The target is a single-stranded DNA-binding protein from Bacillota, one of a family that coats exposed DNA strands during replication and repair. The site spans several β-strands and neighbouring loops, a surface that mixes aromatic, aliphatic, polar and charged side chains.

Target sequence: MNKVILIGRLTRDPEIRYTAGTGIAVTTFTLAVDRPYIGQSGQREADFIPVVCWRKLAELVANNLTKGRLIAVSGSIQTRKYQAQDGTNRYATEVIADEVKFLDRAKEQTGAFKANDEIATDEGDFFPVDGEDDIPF

The starting design is a helical minibinder of 70 residues: GEDENEITEEELVAFIYSEIPKGYAEYVKERGDKEKARKILEPLIKELRADGFEKIVKELEKYMEELLAQ

Predicted structure:
């Protein structure tokens, strides 16, 4: 059994690419996942987790998410390697996403109900993870 | 028209390999430490250049310049 569940924010805009020859969409991004407590420096530390999305999910993520968006990801850990020119191996570890849920919303999803601006710090009583759809479509 | 966005399997692995350093570089730059961001990205660029990923290296160099210019 290999299952990962993460909640975090994108550190930058996702990047979509297409496999050579087959044209299969792949989107990559890094998720910043806060640790549960504040470290000795007085600042909260984060873990940076590479996430890979394939096919339809790749396009959904690339078209709908930008730096700073809060999401939940479920998927599995996969390890990869390539052989460097000196004969040694380089290893990468990523989460292959099978589901992404948008936990914060762009204004266009809530425009009629909320007419005010985007004051979002600690006021998110009305943006629950449960009870919203997984995908805004 | 999508040759610029094409990726091979080895390039994908190298790109994933670069994601953690890029995430950390963004994180420290947003907290005002451009020098730390550079010190994260330069060794990555040297490593990938030595591995022959010239396309990714050019993208990373441009990324680093843009990141540090802000």
């Amino acid at each position: 059994m290999n299952k990962v569940i993460l909640i975090g924010r994108l550190t930058r805009d996702p990047e979509i690419r297409y496999t050579a020859g087959t044209g299969i969409a792949v989107t990559t991004f890094t998720l910043a996942v806060d640790r549960p407590y504040i470290g000795q420096s007085g600042q909260r530390e984060a873990d940076f987790i590479p996430v890979v999305c394939w096919r339809k999910l790749a396009e959904l993520v690339a078209n709908n998410l930008t730096k700073g968006r809060l999401i939940a990801v479920s998927g599995s850990i996969q390890t990869r390697k390539y052989q460097a020119q000196d004969g040694t191996n380089r290893y990468a570890t990523e989460v292959i996403a099978d589901e992404v849920k948008f936990l914060d919303r762009a204004k266009e999803q809530t425009g009629a109900f909320k007419a005010n601006d985007e004051i979002a710090t600690d006021e998110g009583d009305f943006f629950p993870v449960d009870g919203e759809d997984d995908i805004p479509f | 028209g999508e040759d610029e966005n094409e990726i091979t399997e080895e390039e994908l692995v190298a790109f994933i390999y670069s994601e953690i350093p890029k995430g950390y570089a963004e994180y420290v730059k947003e907290r005002g430490d451009k020098e730390k961001a550079r010190k994260i990205l330069e060794p990555l660029i040297k490593e990938l250049r030595a591995d022959g990923f010239e396309k990714i290296v050019k993208e990373l160099e441009k990324y680093m310049e843009e990141l540090l210019a802000q």

All structures are computed, and each effect comes from comparing predicted interfaces, not from measurement. Each step makes a mutation in the parent sequence, meaning the best binder design so far.

## Step 1: Lys22

What happens on mutating lysine 22 to leucine in the binder's first helix?

Result: The mutation is predicted to improve binding. Lys22 lies against the target's Arg12, putting like charges together, whereas leucine keeps the contact without the charge. Nearby, binder Glu19 loses its salt bridge to target Arg12 but gains contact with Phe29 and hydrogen bonds to Thr28 and the Thr30 backbone. Binder Phe15 loses touch with target Glu15. Either reduced repulsion or this rearrangement may contribute. Leu22 is carried forward.

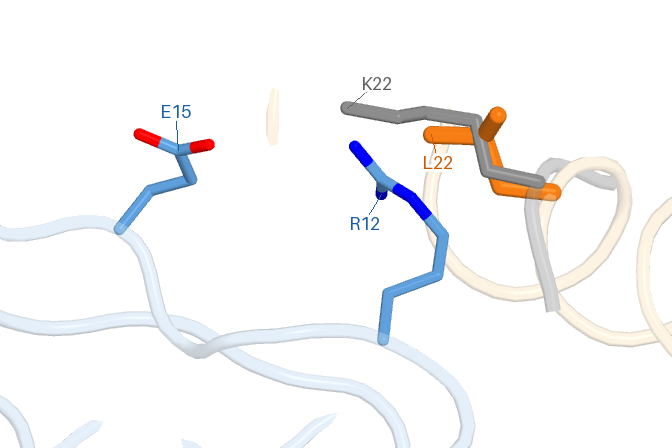
Lysine 22 to leucine, with the old side chain in gray, the new one in orange, and target Arg12 and Glu15 in blue. Throughout, dashed lines are the polar contacts of just the one model drawn; some don't hold up in repeat predictions, and the text doesn't count them.

## Step 2: Ile20

How does changing isoleucine 20 to glutamate, in the same helix, affect the design?

Result: It is expected to help. Isoleucine rests on the target's Pro50, while glutamate lies against Phe48 instead. No salt bridge appears, and the contacts do not explain why a charged side chain is preferred. Glu20 joins Leu22 in the parent sequence.

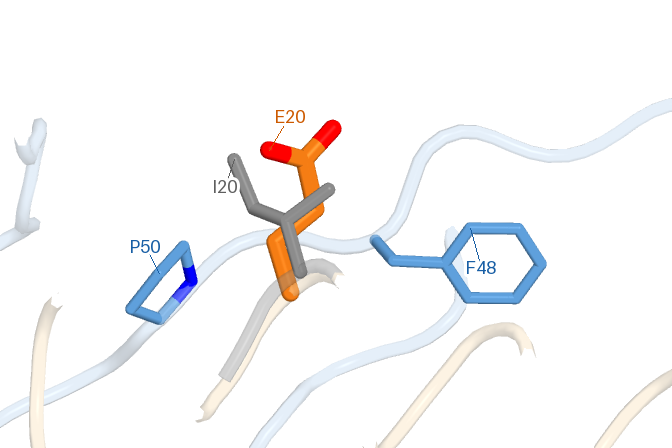
Isoleucine 20 to glutamate, beside target Phe48 and Pro50.

## Step 3: Tyr17

What follows from mutating tyrosine 17 to methionine in the first helix?

Result: Predicted binding is about the same, and the parent sequence stands. Both side chains pack against the target's Tyr82 and Arg90, which suggests that a flexible nonpolar chain can substitute for the aromatic ring.

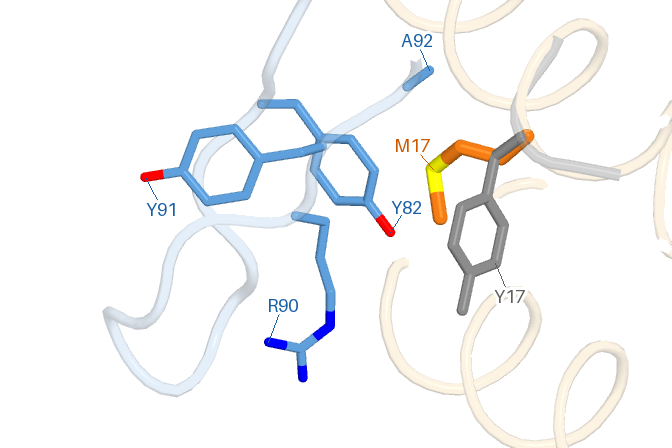
Tyrosine 17 to methionine, with target Tyr82, Arg90, Tyr91 and Ala92.

## Step 4: Ile16

One position earlier, what does isoleucine 16 to arginine do?

Result: This is predicted to impair binding severely, so Ile16 stays. Isoleucine nestles against Val52, Ala92 and Glu94 on the target's strands. With arginine, the binder cannot be placed reliably. A long, charged side chain probably fits poorly on this largely nonpolar patch, even with a glutamate nearby.

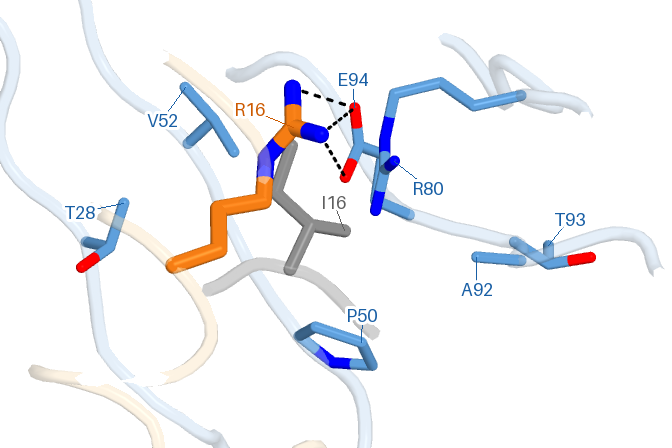
Isoleucine 16 to arginine, among target residues including Val52, Arg80, Ala92 and Glu94.

## Step 5: Glu4

In the binder's N-terminal loop, what is the effect of glutamate 4 to aspartate?

Result: It is expected neither to help nor to hurt, and is not kept. Neither residue makes lasting contact with the target, so shortening the side chain presumably disturbs little.

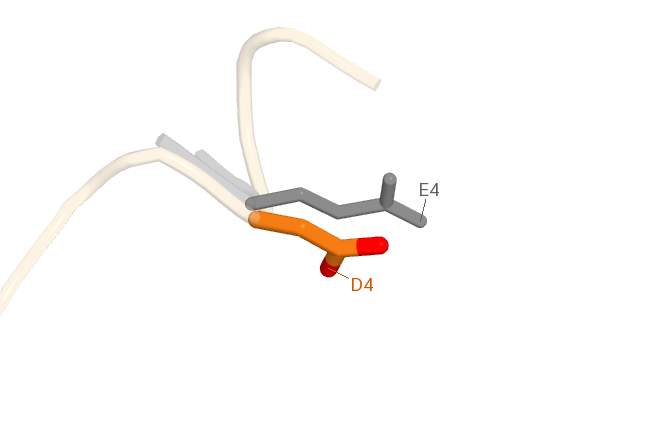
Glutamate 4 to aspartate, with no target residue near enough to draw.

## Step 6: Glu19

How does glutamate 19 to aspartate fare in the first helix?

Result: The mutation is expected to hurt badly and is discarded. Glu19 hydrogen-bonds to the target's Thr28 and Thr30, touches Phe29 and Pro50, and also bonds to Thr30 through its own backbone. The aspartate variant yields no dependable model of the complex. One possibility is that the shorter side chain holds its charge against the strand where it cannot find suitable hydrogen bonds.

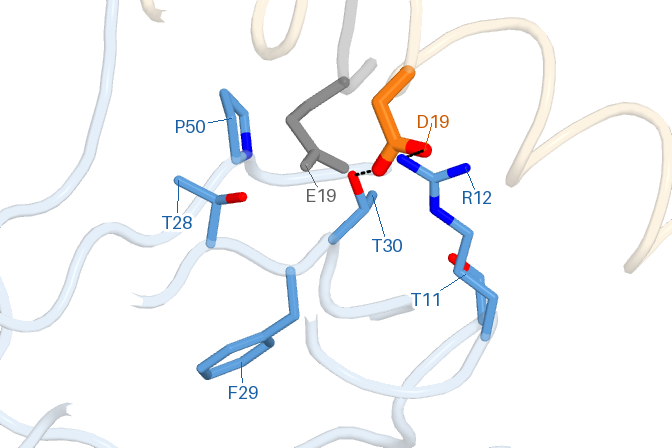
Glutamate 19 to aspartate, near target Arg12, Thr28, Phe29, Thr30 and Pro50.

## Step 7: Tyr24

Further along that helix, what comes of tyrosine 24 to lysine?

Result: Little change in binding is predicted, and Tyr24 remains. Lysine lies against the target's Phe48 as tyrosine does, probably using its hydrocarbon stem in place of the ring. Binder Glu19 gains packing with target Thr28, and binder Tyr27 with target Ala46, without a net benefit.

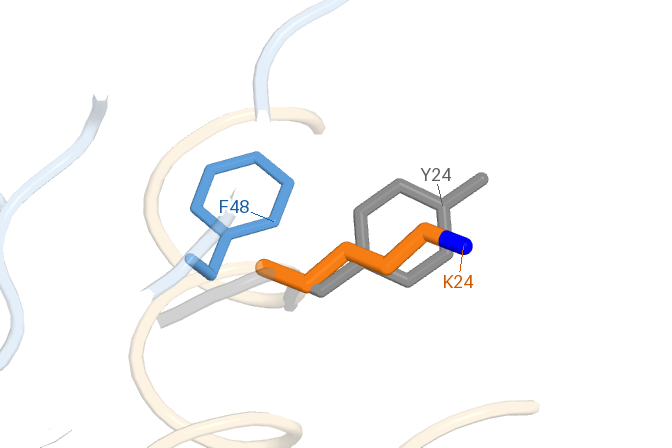
Tyrosine 24 to lysine, next to target Phe48.

## Step 8: Tyr17

What if the first helix's tyrosine 17 is mutated to tryptophan?

Result: Tryptophan is predicted to impair binding and is dropped. It still meets the target's Tyr82 and Arg90, but binder Glu47 no longer packs against that arginine. Since methionine is tolerated here, the bulkier, rigid ring may be crowding its neighbours.

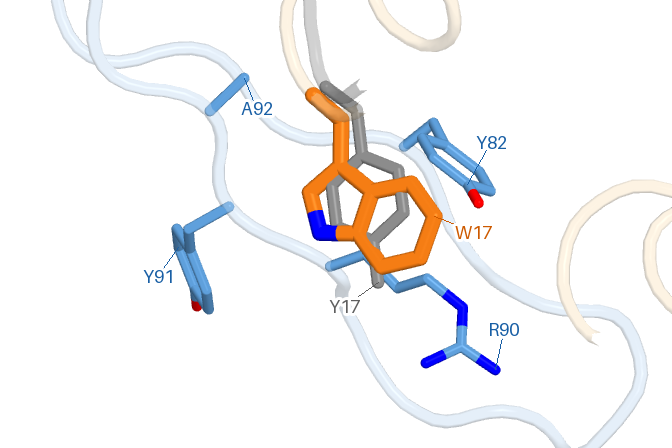
Tyrosine 17 to tryptophan, with target Tyr82, Arg90, Tyr91 and Ala92.

## Step 9: Leu22

With Glu20 now in the binder, what does reverting leucine 22 to lysine do?

Result: The reversal is expected to make little difference, and Leu22 is retained. Both residues contact the target's Arg12. Lysine brings its charge near target Arg12 and Arg17, but also forms a salt bridge with Glu15 that may offset the repulsion. Leucine's advantage in step 1 therefore seems to depend on the surrounding sequence.

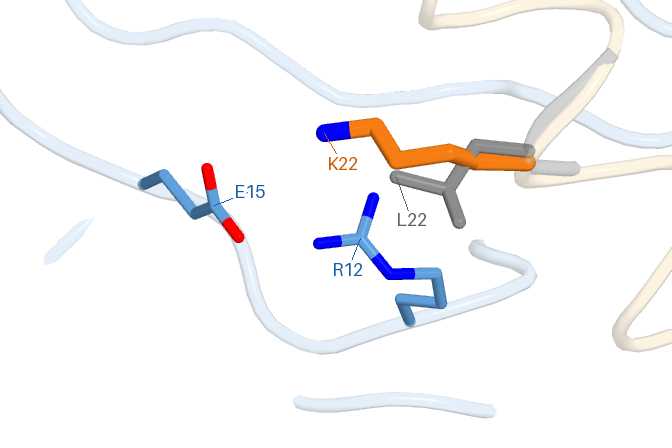
Leucine 22 to lysine, beside target Arg12 and Glu15.

## Step 10: Glu26

How does the design respond to glutamate 26 to arginine in the first helix?

Result: The mutation is expected to hurt, so the parent sequence is unchanged. Glu26 lies against the target's Arg12 and Lys67 and forms a salt bridge with the lysine. Arginine still touches Lys67 and adds a hydrogen bond to the backbone of target Thr11, but it turns attraction into repulsion, the likely source of the penalty.

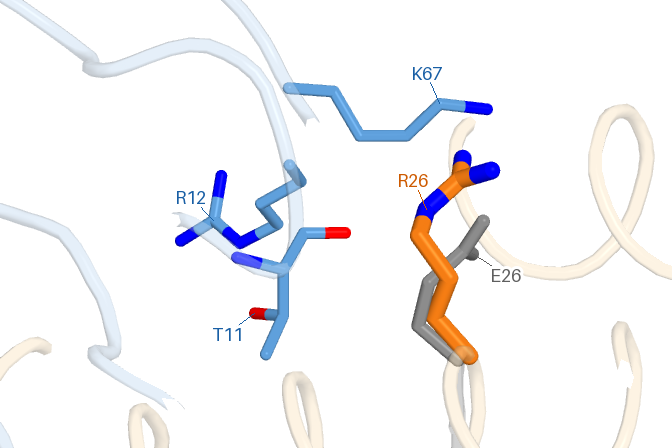
Glutamate 26 to arginine, with target Thr11, Arg12 and Lys67.

## Step 11: Gly23

What is the outcome of glycine 23 to leucine, also in the first helix?

Result: Leucine is predicted to impair binding greatly, and glycine stays. Gly23 only grazes the target's Thr11, Thr30 and Phe48, yet the variant has no trustworthy bound arrangement. The helix probably passes too close to the target here to leave room for a bulky side chain.

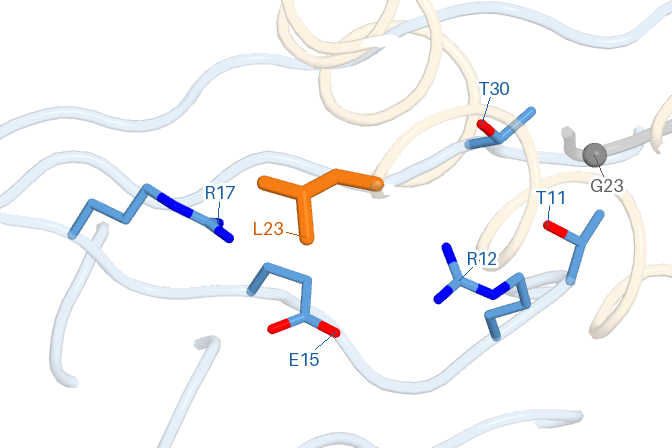
Glycine 23 to leucine, laid onto the parent's pose, near target Thr11, Arg12, Glu15, Arg17 and Thr30.

## Step 12: Glu47

In the binder's second helix, what does glutamate 47 to glutamine do?

Result: Binding is predicted to stay much the same, and the mutation is not adopted. Glutamine gives up the salt bridge to the target's Arg90 while still lying against it, so this charge pair appears dispensable.

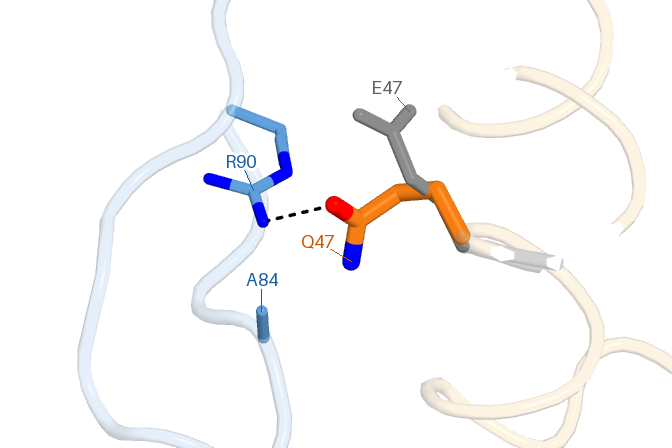
Glutamate 47 to glutamine, beside target Ala84 and Arg90.

## Step 13: Glu30

Back in the first helix, how does glutamate 30 to glutamine fare?

Result: No real effect is expected, and Glu30 is kept. Its salt bridge with the target's Lys67 dwindles to a glancing contact with glutamine. Binder Glu26 also pairs with that lysine in the parent sequence, which may soften the loss.

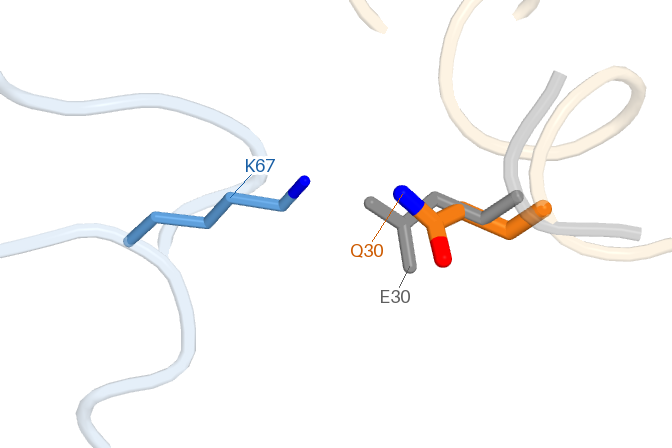
Glutamate 30 to glutamine, next to target Lys67.

## Step 14: Glu19

What happens on changing glutamate 19 to serine in that helix?

Result: Serine is predicted to leave binding about level and is not carried forward. It keeps the side-chain and backbone hydrogen bonds to the target's Thr30 and the contact with Pro50, while losing those with Thr28 and Phe29. Shortness alone thus cannot explain step 6, where a poorly placed charge is the likelier cause.

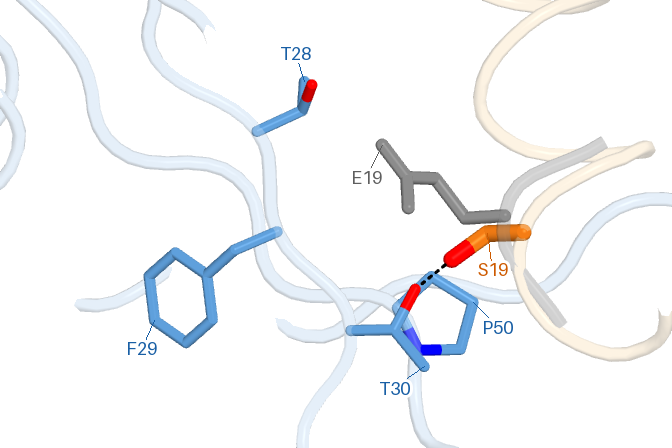
Glutamate 19 to serine, with target Thr28, Phe29, Thr30 and Pro50.

## Step 15: Gly52

In the loop after the binder's second helix, what follows from glycine 52 to leucine?

Result: This is expected to hurt greatly and is rejected. Gly52 merely brushes the target's Gln85, and with leucine the binder's position becomes uncertain. So faint a contact does not explain the loss. Glycine may permit a backbone turn that leucine cannot easily adopt.

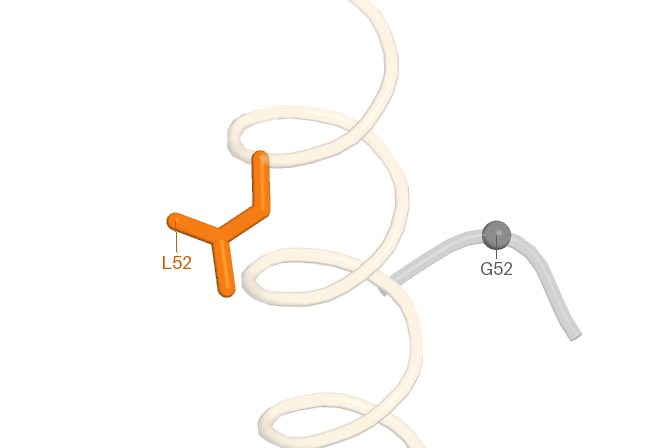
Glycine 52 to leucine, laid onto the parent's pose, with no target residue close enough to show.

## Step 16: Ala50

Near the end of the second helix, what does alanine 50 to leucine do?

Result: The predicted effect on binding is negligible, so Ala50 remains. Either residue only skims the target's Gln85, and the added bulk apparently finds little to pack against.

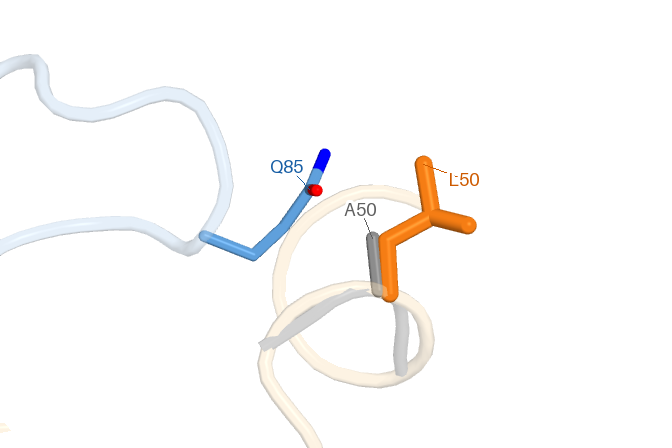
Alanine 50 to leucine, near target Gln85.

## Step 17: Glu26

What comes of glutamate 26 to glutamine in the first helix?

Result: The mutation is expected to be roughly neutral and is not kept. Glutamine still rests on the target's Arg12 but loses the packing and salt bridge with Lys67. Binder Asp51 also loses its hydrogen bond to the backbone of target Gln85. Set beside step 10, this suggests that arginine's positive charge or size matters more than the missing salt bridge.

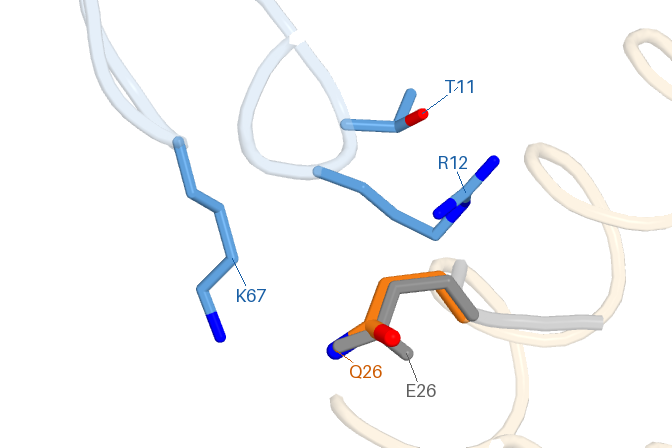
Glutamate 26 to glutamine, with target Thr11, Arg12 and Lys67.

## The final design and the target's preferences

The best design overall is: GEDENEITEEELVAFIYSEEPLGYAEYVKERGDKEKARKILEPLIKELRADGFEKIVKELEKYMEELLAQ

It carries lysine 22 to leucine and isoleucine 20 to glutamate. Together they are predicted to improve binding greatly over the start, and the interface is modelled with confidence.

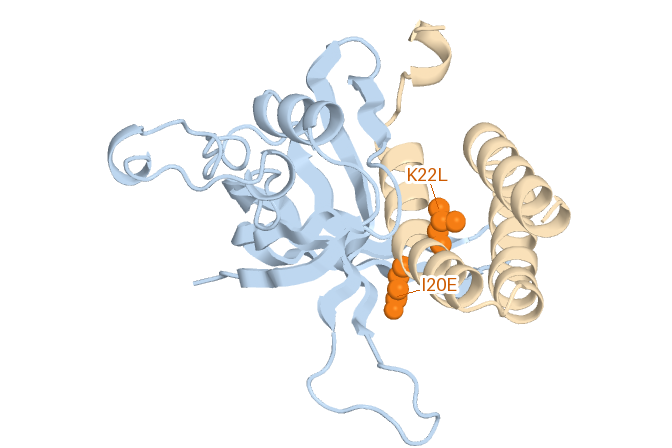
The whole final complex, with the target in pale blue, the binder in pale orange, and the mutated side chains, Glu20 and Leu22, as orange spheres.

The predictions favor a helix lying close along the target's strands, with binder positions 16, 19 and 23 the most sensitive of those tested on it. They favor nonpolar isoleucine at 16 against target Val52 and Ala92, glutamate or serine at 19 to hydrogen-bond with target Thr30, and glycine at 23. Glutamate is preferred to isoleucine at 20. Leucine suits 22, beside target Arg12, though lysine does about as well once Glu20 is present.

Around this core, binder position 17 accepts tyrosine or methionine against target Tyr82 and Arg90, and position 24 accepts tyrosine or lysine against target Phe48. The salt bridges from binder positions 26, 30 and 47 each appear dispensable when removed singly. The predictions argue against arginine at 16 or 26, tryptophan at 17, aspartate at 19, and a bulky residue such as leucine in place of the binder's Gly23 or Gly52.